# Reading a nanobody interface on a pentapeptide repeat protein

A phenylalanine on a short strand near the N-terminus is the landmark of this site, with other aromatic rings nearby and loops on either side. The target is a pentapeptide repeat-containing protein from Bacteroidota, possibly just one domain of it, and the binder is a 125-residue nanobody. All structures here are computed, and every statement about binding is a prediction drawn from the modeled interface, not a measurement.

Target sequence: MFSFKFDNCIMDYCTFYGTKLDKTHFIKCSLKEVDFSEANLSSSFFTESDLTGALFSNTNLQKTNFRTATNFAIDPEFNKMKEAKFNSFQLEGLLYKYGLDVE

Starting nanobody: QVQLVETGGGLVQAGGSLRLSCAASGRTISNYAMAWFRQAPGTEREFVALIFWNGGTGYADSVKGRFVISRDNDKNMAYLQMNSLKSEDTAIYYCGALPLDRRHIIIQAKGYDYWGQGTQVTVSS

Numbering runs sequentially along each chain, without antibody-specific conventions. Every change is made in the binder, and each variant is built on the best design so far and compared with it.

## The aromatic patch and the CDR2 loop

Changing isoleucine 107 to serine is predicted to reduce affinity sharply. In CDR3, Ile107 rests against the target's Phe4, Phe6 and Phe16, whereas the serine variant finds no reliable binding position. A small polar side chain probably leaves these rings without a hydrophobic partner.

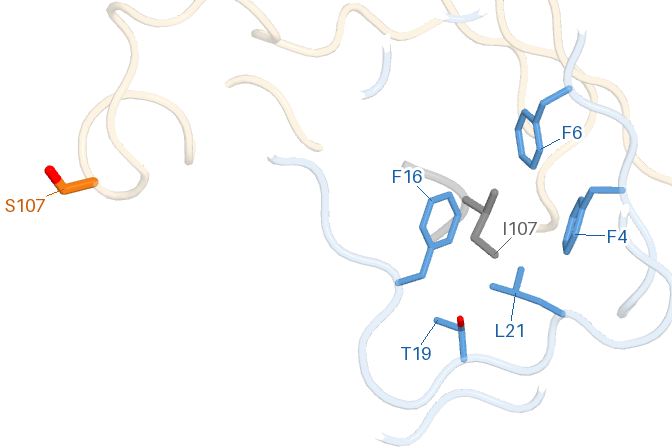
Isoleucine 107 to serine, overlaid on the earlier pose, with the old side chain gray, the new one orange and target residues including Phe4, Phe6 and Phe16 blue. Here and below, any dashes link polar atoms that lie close in one sampled model; the text counts only contacts that most of the models share.

With asparagine 54 to aspartate, predicted binding worsens greatly. Both side chains touch the target's Ile10, but only asparagine hydrogen-bonds to the backbone of target Asn8. Aspartate has a similar shape without the amide donor, which may explain the loss. The binder's Glu46 and Ala60 also leave target Met1.

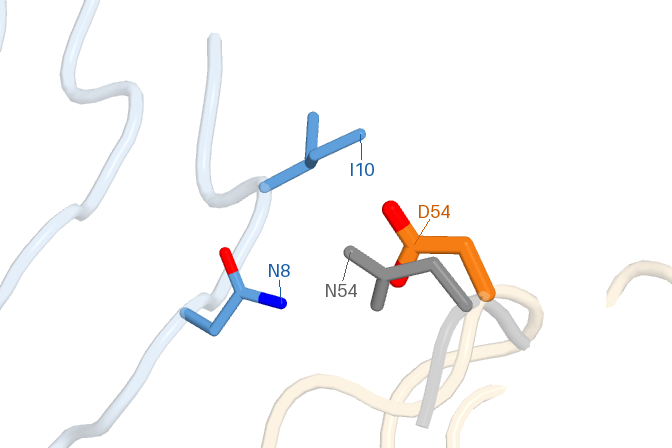
Asparagine 54 to aspartate, beside target Asn8 and Ile10.

## Backbone contacts and their neighbors in CDR3 and CDR2

With histidine 104 to serine, the modeled hold on the target tightens. The main-chain hydrogen bond to target Thr15 survives, and the binder's Arg103 gains one to the backbone of target Tyr13. A smaller side chain may let CDR3 settle more closely. Ser104 is carried forward.

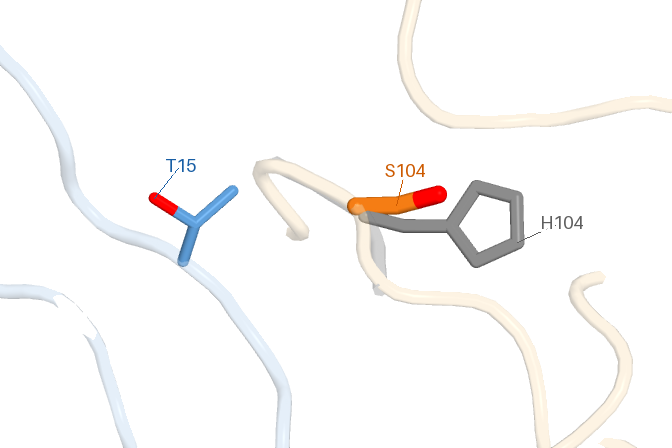
Histidine 104 to serine, beside target Thr15.

Changing phenylalanine 52 to alanine together with serine 104 to threonine has a strongly detrimental predicted effect. Phe52 covers the target's Cys9, Ile10 and Met11, and Ser104 bonds to the backbone of target Thr15, but the variant's placement is uncertain. Removing the ring is a plausible cause, although the added methyl at 104 could contribute.

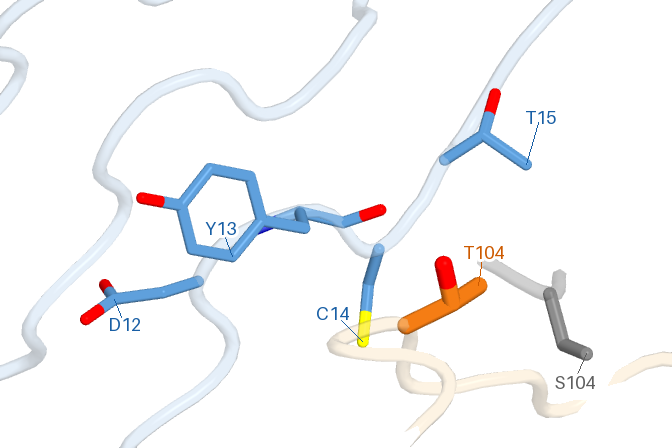
Serine 104 to threonine, overlaid on the earlier pose near target Tyr13, Cys14 and Thr15.

The leucine 50 to arginine variant has a far looser predicted grip. Leu50 only grazes the target's Phe6 and Cys9, yet with arginine no dependable complex emerges. This largely nonpolar spot may be unable to accommodate a long, charged side chain.

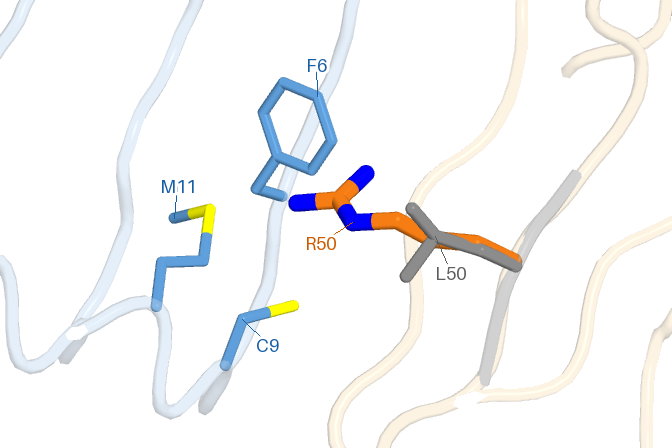
Leucine 50 to arginine, overlaid on the earlier pose near target Phe6, Cys9 and Met11.

Combining asparagine 54 to histidine with isoleucine 107 to tyrosine is predicted to reduce affinity sharply. The pair replaces both the amide bonded to target Asn8 and the side chain nestled among target Phe4, Phe6, Phe16 and Thr19. The model cannot place this binder with confidence, and either new ring could be responsible.

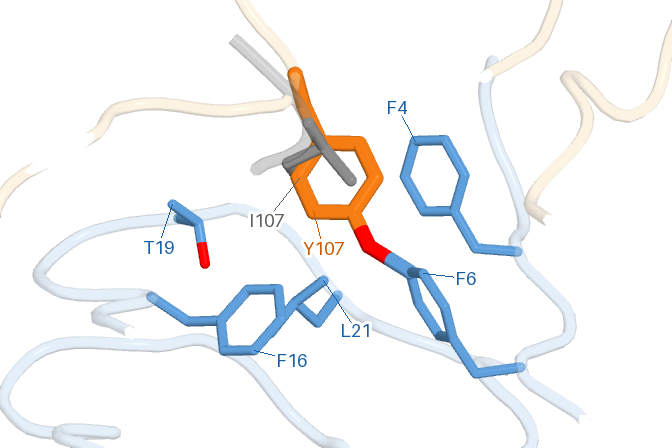
Isoleucine 107 to tyrosine, among target Phe4, Phe6, Phe16 and Thr19.

## Along the target strand and the adjoining loop

With tyrosine 59 to serine, predicted binding holds about level. Position 59 bonds to target Lys5 from backbone to backbone, which serine does too. The binder's Lys64 loses contact with that lysine at little apparent cost. The best design so far retains Tyr59.

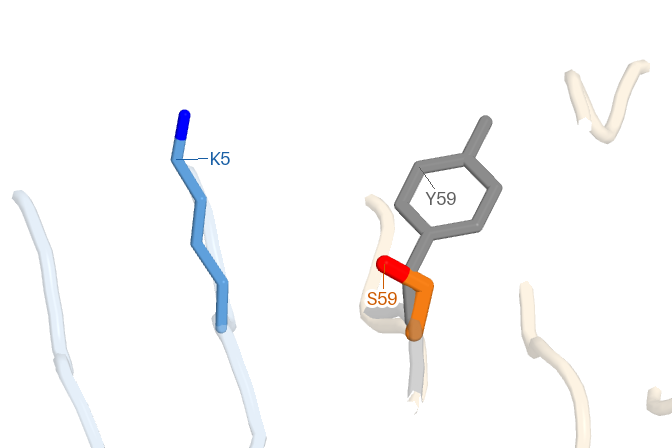
Tyrosine 59 to serine, beside target Lys5.

With asparagine 54 to tyrosine and isoleucine 106 to tyrosine, the modeled hold loosens greatly. Before the changes, Asn54 bonds to target Asn8 and Ile106 lies against target Met11, Cys14 and Phe16. Afterward there is no trustworthy arrangement to inspect. Either tyrosine might crowd the interface.

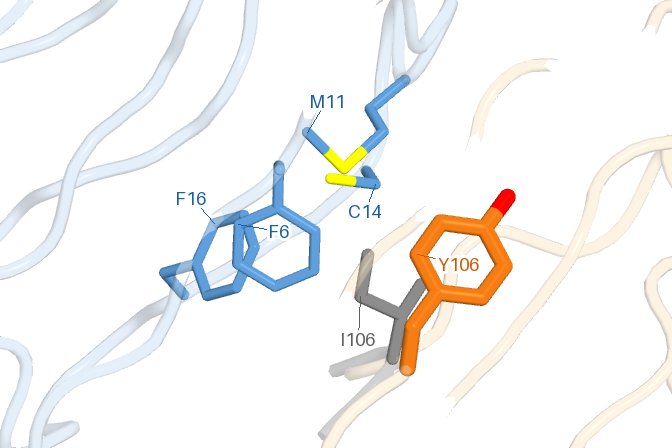
Isoleucine 106 to tyrosine, near target Phe6, Met11, Cys14 and Phe16.

The predicted effect of glycine 58 to phenylalanine is strongly detrimental. Gly58 skims the target's Lys5, Phe6 and Cys9, between binder residues 57 and 59, which pair with the target strand. The variant has no well-defined docking position, suggesting that a ring will not fit where the backbones approach so closely.

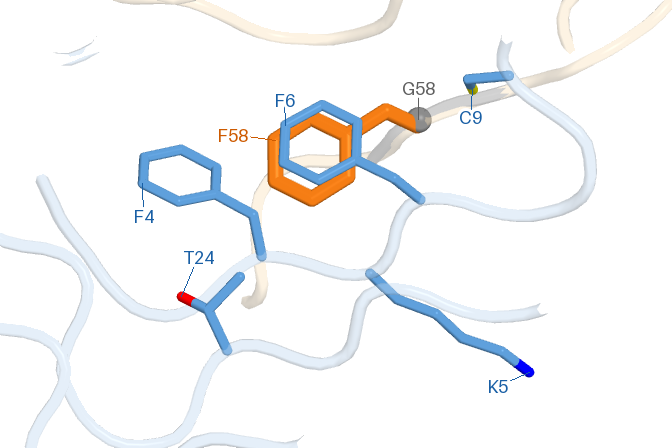
Glycine 58 to phenylalanine, overlaid on the earlier pose near target Lys5, Phe6 and Cys9.

A variant pairing glycine 58 to methionine with isoleucine 107 to valine has a far looser predicted grip. It adds bulk beside the target strand and trims the side chain facing the target's phenylalanines, and its pose is unresolved. Crowding at 58 could be enough, so we cannot judge valine separately.

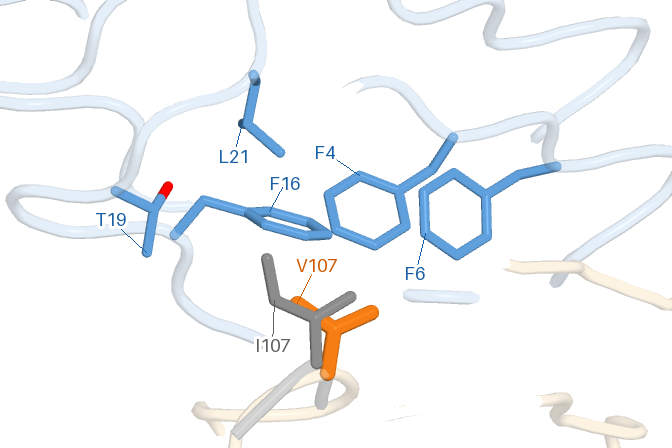
Isoleucine 107 to valine, overlaid on the earlier pose near target Phe4, Phe6 and Phe16.

Changing threonine 57 to serine is predicted to be roughly neutral for affinity. The backbone hydrogen bond with target Asp7 persists, and the missing methyl seems to matter little. Thr57 stays in the best design so far.

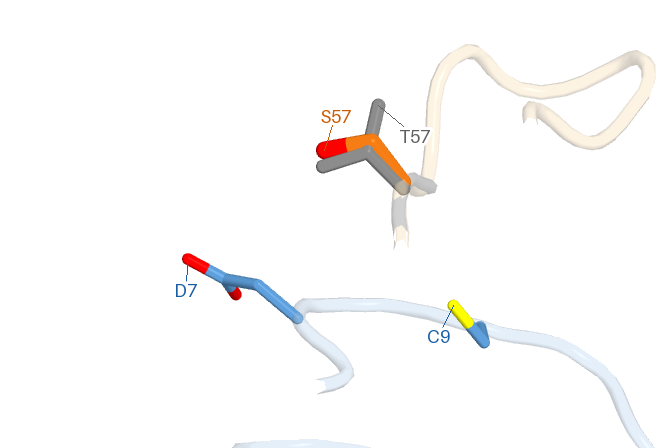
Threonine 57 to serine, beside target Asp7 and Cys9.

With asparagine 54 to isoleucine, predicted binding worsens greatly. Asn54 touches target Ile10 and bonds to the backbone of target Asn8, while the isoleucine variant yields no convincing complex. A hydrophobic neighbor might seem to suit Ile10, but it cannot supply the amide's hydrogen bond, a likely weakness shared with aspartate.

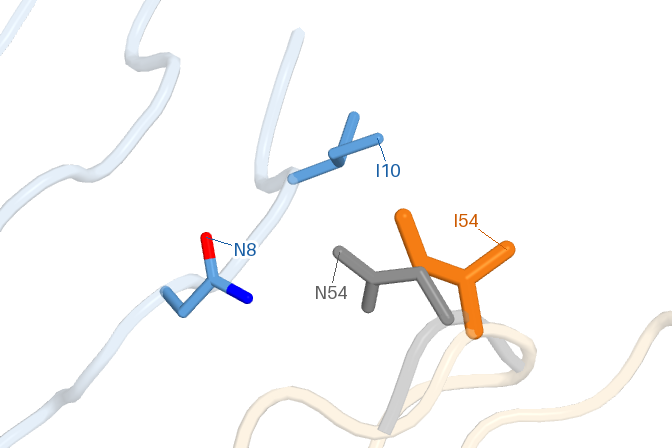
Asparagine 54 to isoleucine, beside target Asn8 and Ile10.

## The threonine edge and the CDR2 flank

With isoleucine 105 to asparagine, the modeled hold tightens greatly. Asparagine keeps the contact with target Thr15 and adds a hydrogen bond to target Thr19, suggesting that this edge suits a compact polar group. The gain comes even though binder Ala60 leaves target Met1 and binder Arg103 loses its bond to target Tyr13. Asn105 joins Ser104 in the best design so far.

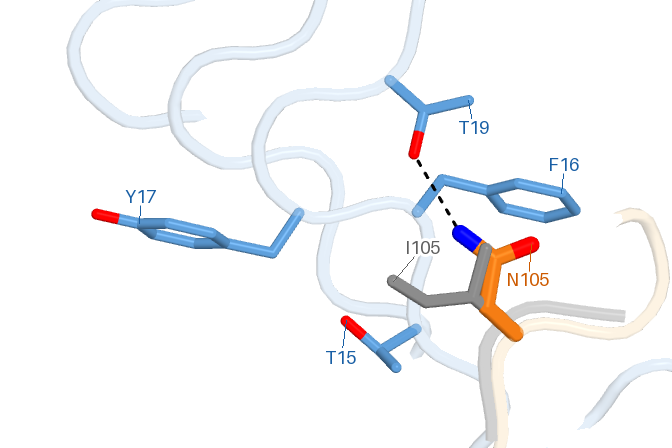
Isoleucine 105 to asparagine, near target Thr15, Phe16, Tyr17 and Thr19.

Together, tryptophan 53 to serine and glycine 111 to glutamine have a favorable predicted effect. Trp53 leans on target Ile10, but neither new residue makes a lasting target contact. Elsewhere, binder Leu50 closes against target Phe6 and binder Arg103 bonds to the backbones of target Tyr13 and Cys14, while binder Phe52 leaves Ile10. The benefit may come indirectly through loop adjustment, and neither change can take sole credit. Both are carried forward.

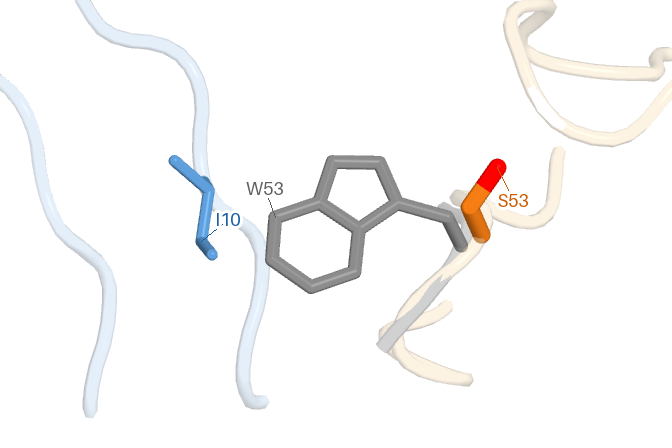
Tryptophan 53 to serine, near target Ile10.

The variant with phenylalanine 52 to aspartate and glycine 56 to phenylalanine has a far looser predicted grip. Position 52 trades its contacts with target Cys9 and Met11 for a hydrogen bond to the backbone of target Ile10. Phe56 presses against target Asn8 and Cys9, which glycine merely brushes. Meanwhile, binder Leu50 leaves target Phe6 and binder Asn54 loses its bond to Asn8. The new contacts apparently cannot repay those losses.

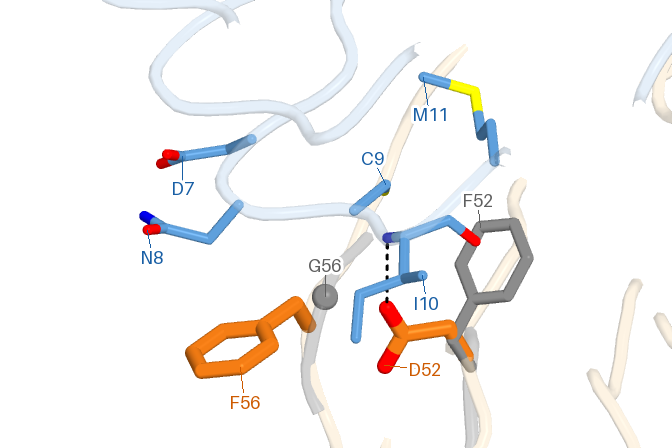
Phenylalanine 52 to aspartate and glycine 56 to phenylalanine, along target Asp7 through Met11.

## Side-chain size at the strand and both loops

Changing glycine 58 to leucine is predicted to reduce affinity sharply. Glycine's light contact with target Lys5, Phe6 and Cys9 gives way to a complex the model cannot settle. As with phenylalanine and methionine, lack of room is the simplest inference.

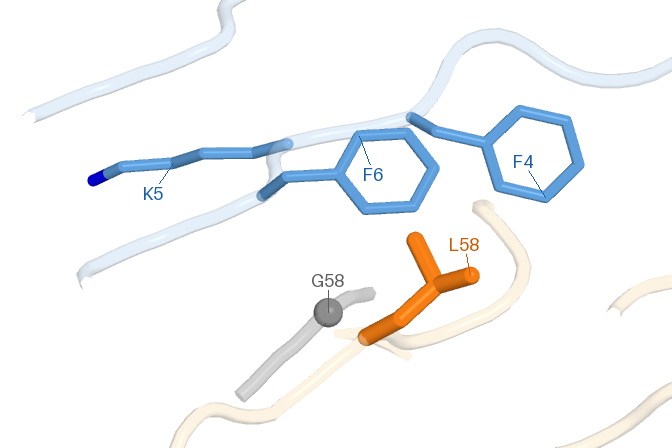
Glycine 58 to leucine, near target Phe4, Lys5 and Phe6.

With asparagine 105 to tyrosine and isoleucine 107 to tryptophan, predicted binding worsens greatly. Tyr105 reaches target Tyr17 but lacks the hydrogen bond to target Thr19. Trp107 reaches target Phe2 and Phe16 but gives up Phe6. Other contacts shift too, with binder Ala60 leaving target Phe4 and binder Ile106 moving from target Phe16 to Cys14. The larger rings may disturb the fit, though their effects cannot be separated.

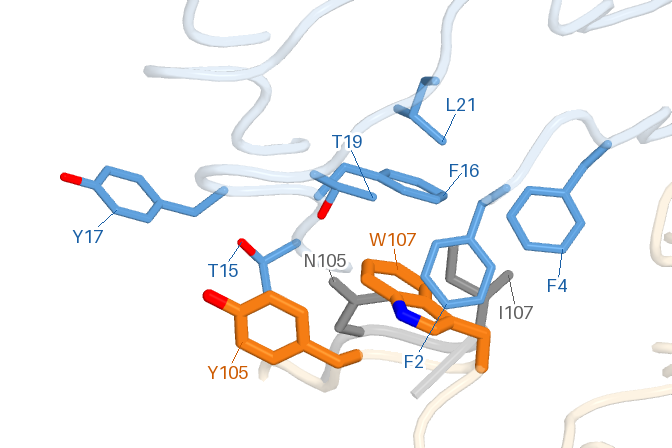
Asparagine 105 to tyrosine and isoleucine 107 to tryptophan, near target Phe2, Phe4, Phe16, Tyr17 and Thr19.

With asparagine 105 to histidine, the modeled hold loosens. Histidine still touches target Thr15 and Phe16 and still bonds to Thr19, while binder Arg103 and Ile106 gain contact with target Cys14. These contacts do not explain the decline, but they show that the bond to Thr19 is not the whole story.

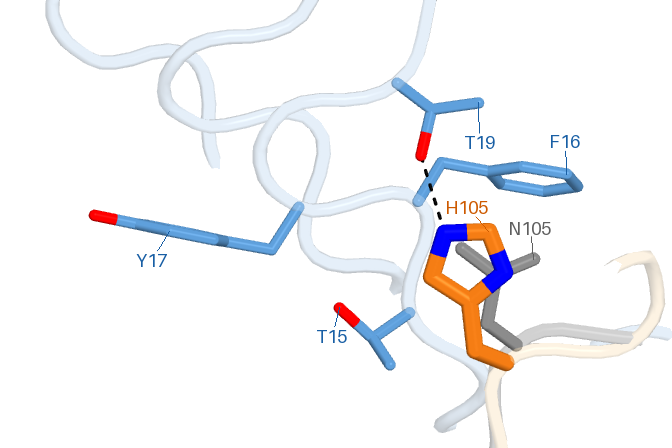
Asparagine 105 to histidine, near target Thr15, Phe16 and Thr19.

The predicted effect of leucine 50 to phenylalanine with glycine 56 to serine is strongly detrimental. Position 50 still meets target Phe6, and position 56 still only grazes the target loop. However, binder Phe52 loses target Cys9, and binder Asn54 loses both its bond to target Asn8 and its contact with Ile10. Added bulk at either position may displace CDR2.

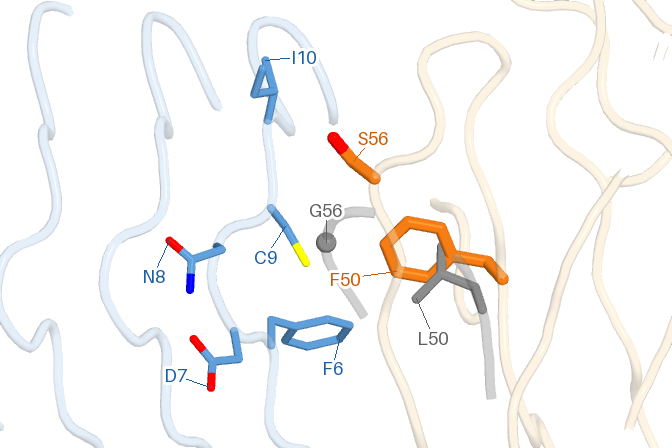
Leucine 50 to phenylalanine and glycine 56 to serine, near target Phe6, Asn8, Cys9 and Ile10.

## What the target asks of a binder

The best design overall carries tryptophan 53 to serine, histidine 104 to serine, isoleucine 105 to asparagine and glycine 111 to glutamine. Its interface is modeled with confidence, and its predicted binding is far better than the starting design's.

Final nanobody: QVQLVETGGGLVQAGGSLRLSCAASGRTISNYAMAWFRQAPGTEREFVALIFSNGGTGYADSVKGRFVISRDNDKNMAYLQMNSLKSEDTAIYYCGALPLDRRSNIIQAKQYDYWGQGTQVTVSS

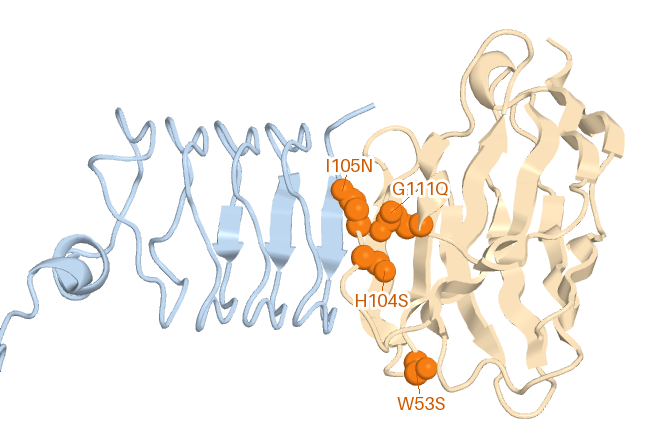
The whole final complex, with the target pale blue, the binder pale orange and side chains that differ from the start as orange spheres.

The predictions favor a binder that pairs its backbone with the target's Ser3, Lys5 and Asp7 through positions 61, 59 and 57. Serine is tolerated at either 57 or 59, but 58 is best left as glycine. Around this pairing, the favored designs cover the target's Phe4, Phe6, Met11 and Phe16 with hydrophobic side chains: Phe47, Leu50, Phe52, Ile106 and Ile107.

At the edges, the predictions favor compact polar residues: Asn54 for the target's Asn8 backbone, Ser104 beside target Thr15, and Asn105 for target Thr19. Binder Arg103 adds bonds to the backbones of target Tyr13, Cys14 and Glu33, and Ser53 and Gln111 are supported only as a pair.

The predictions argue against arginine at 50, aspartate or isoleucine at 54, bulk at 58, histidine at 105 and serine at 107. Removing the ring at 52, replacing Gly56 and placing aromatics at 106 or 107 also look unpromising, although those changes appear only in combinations.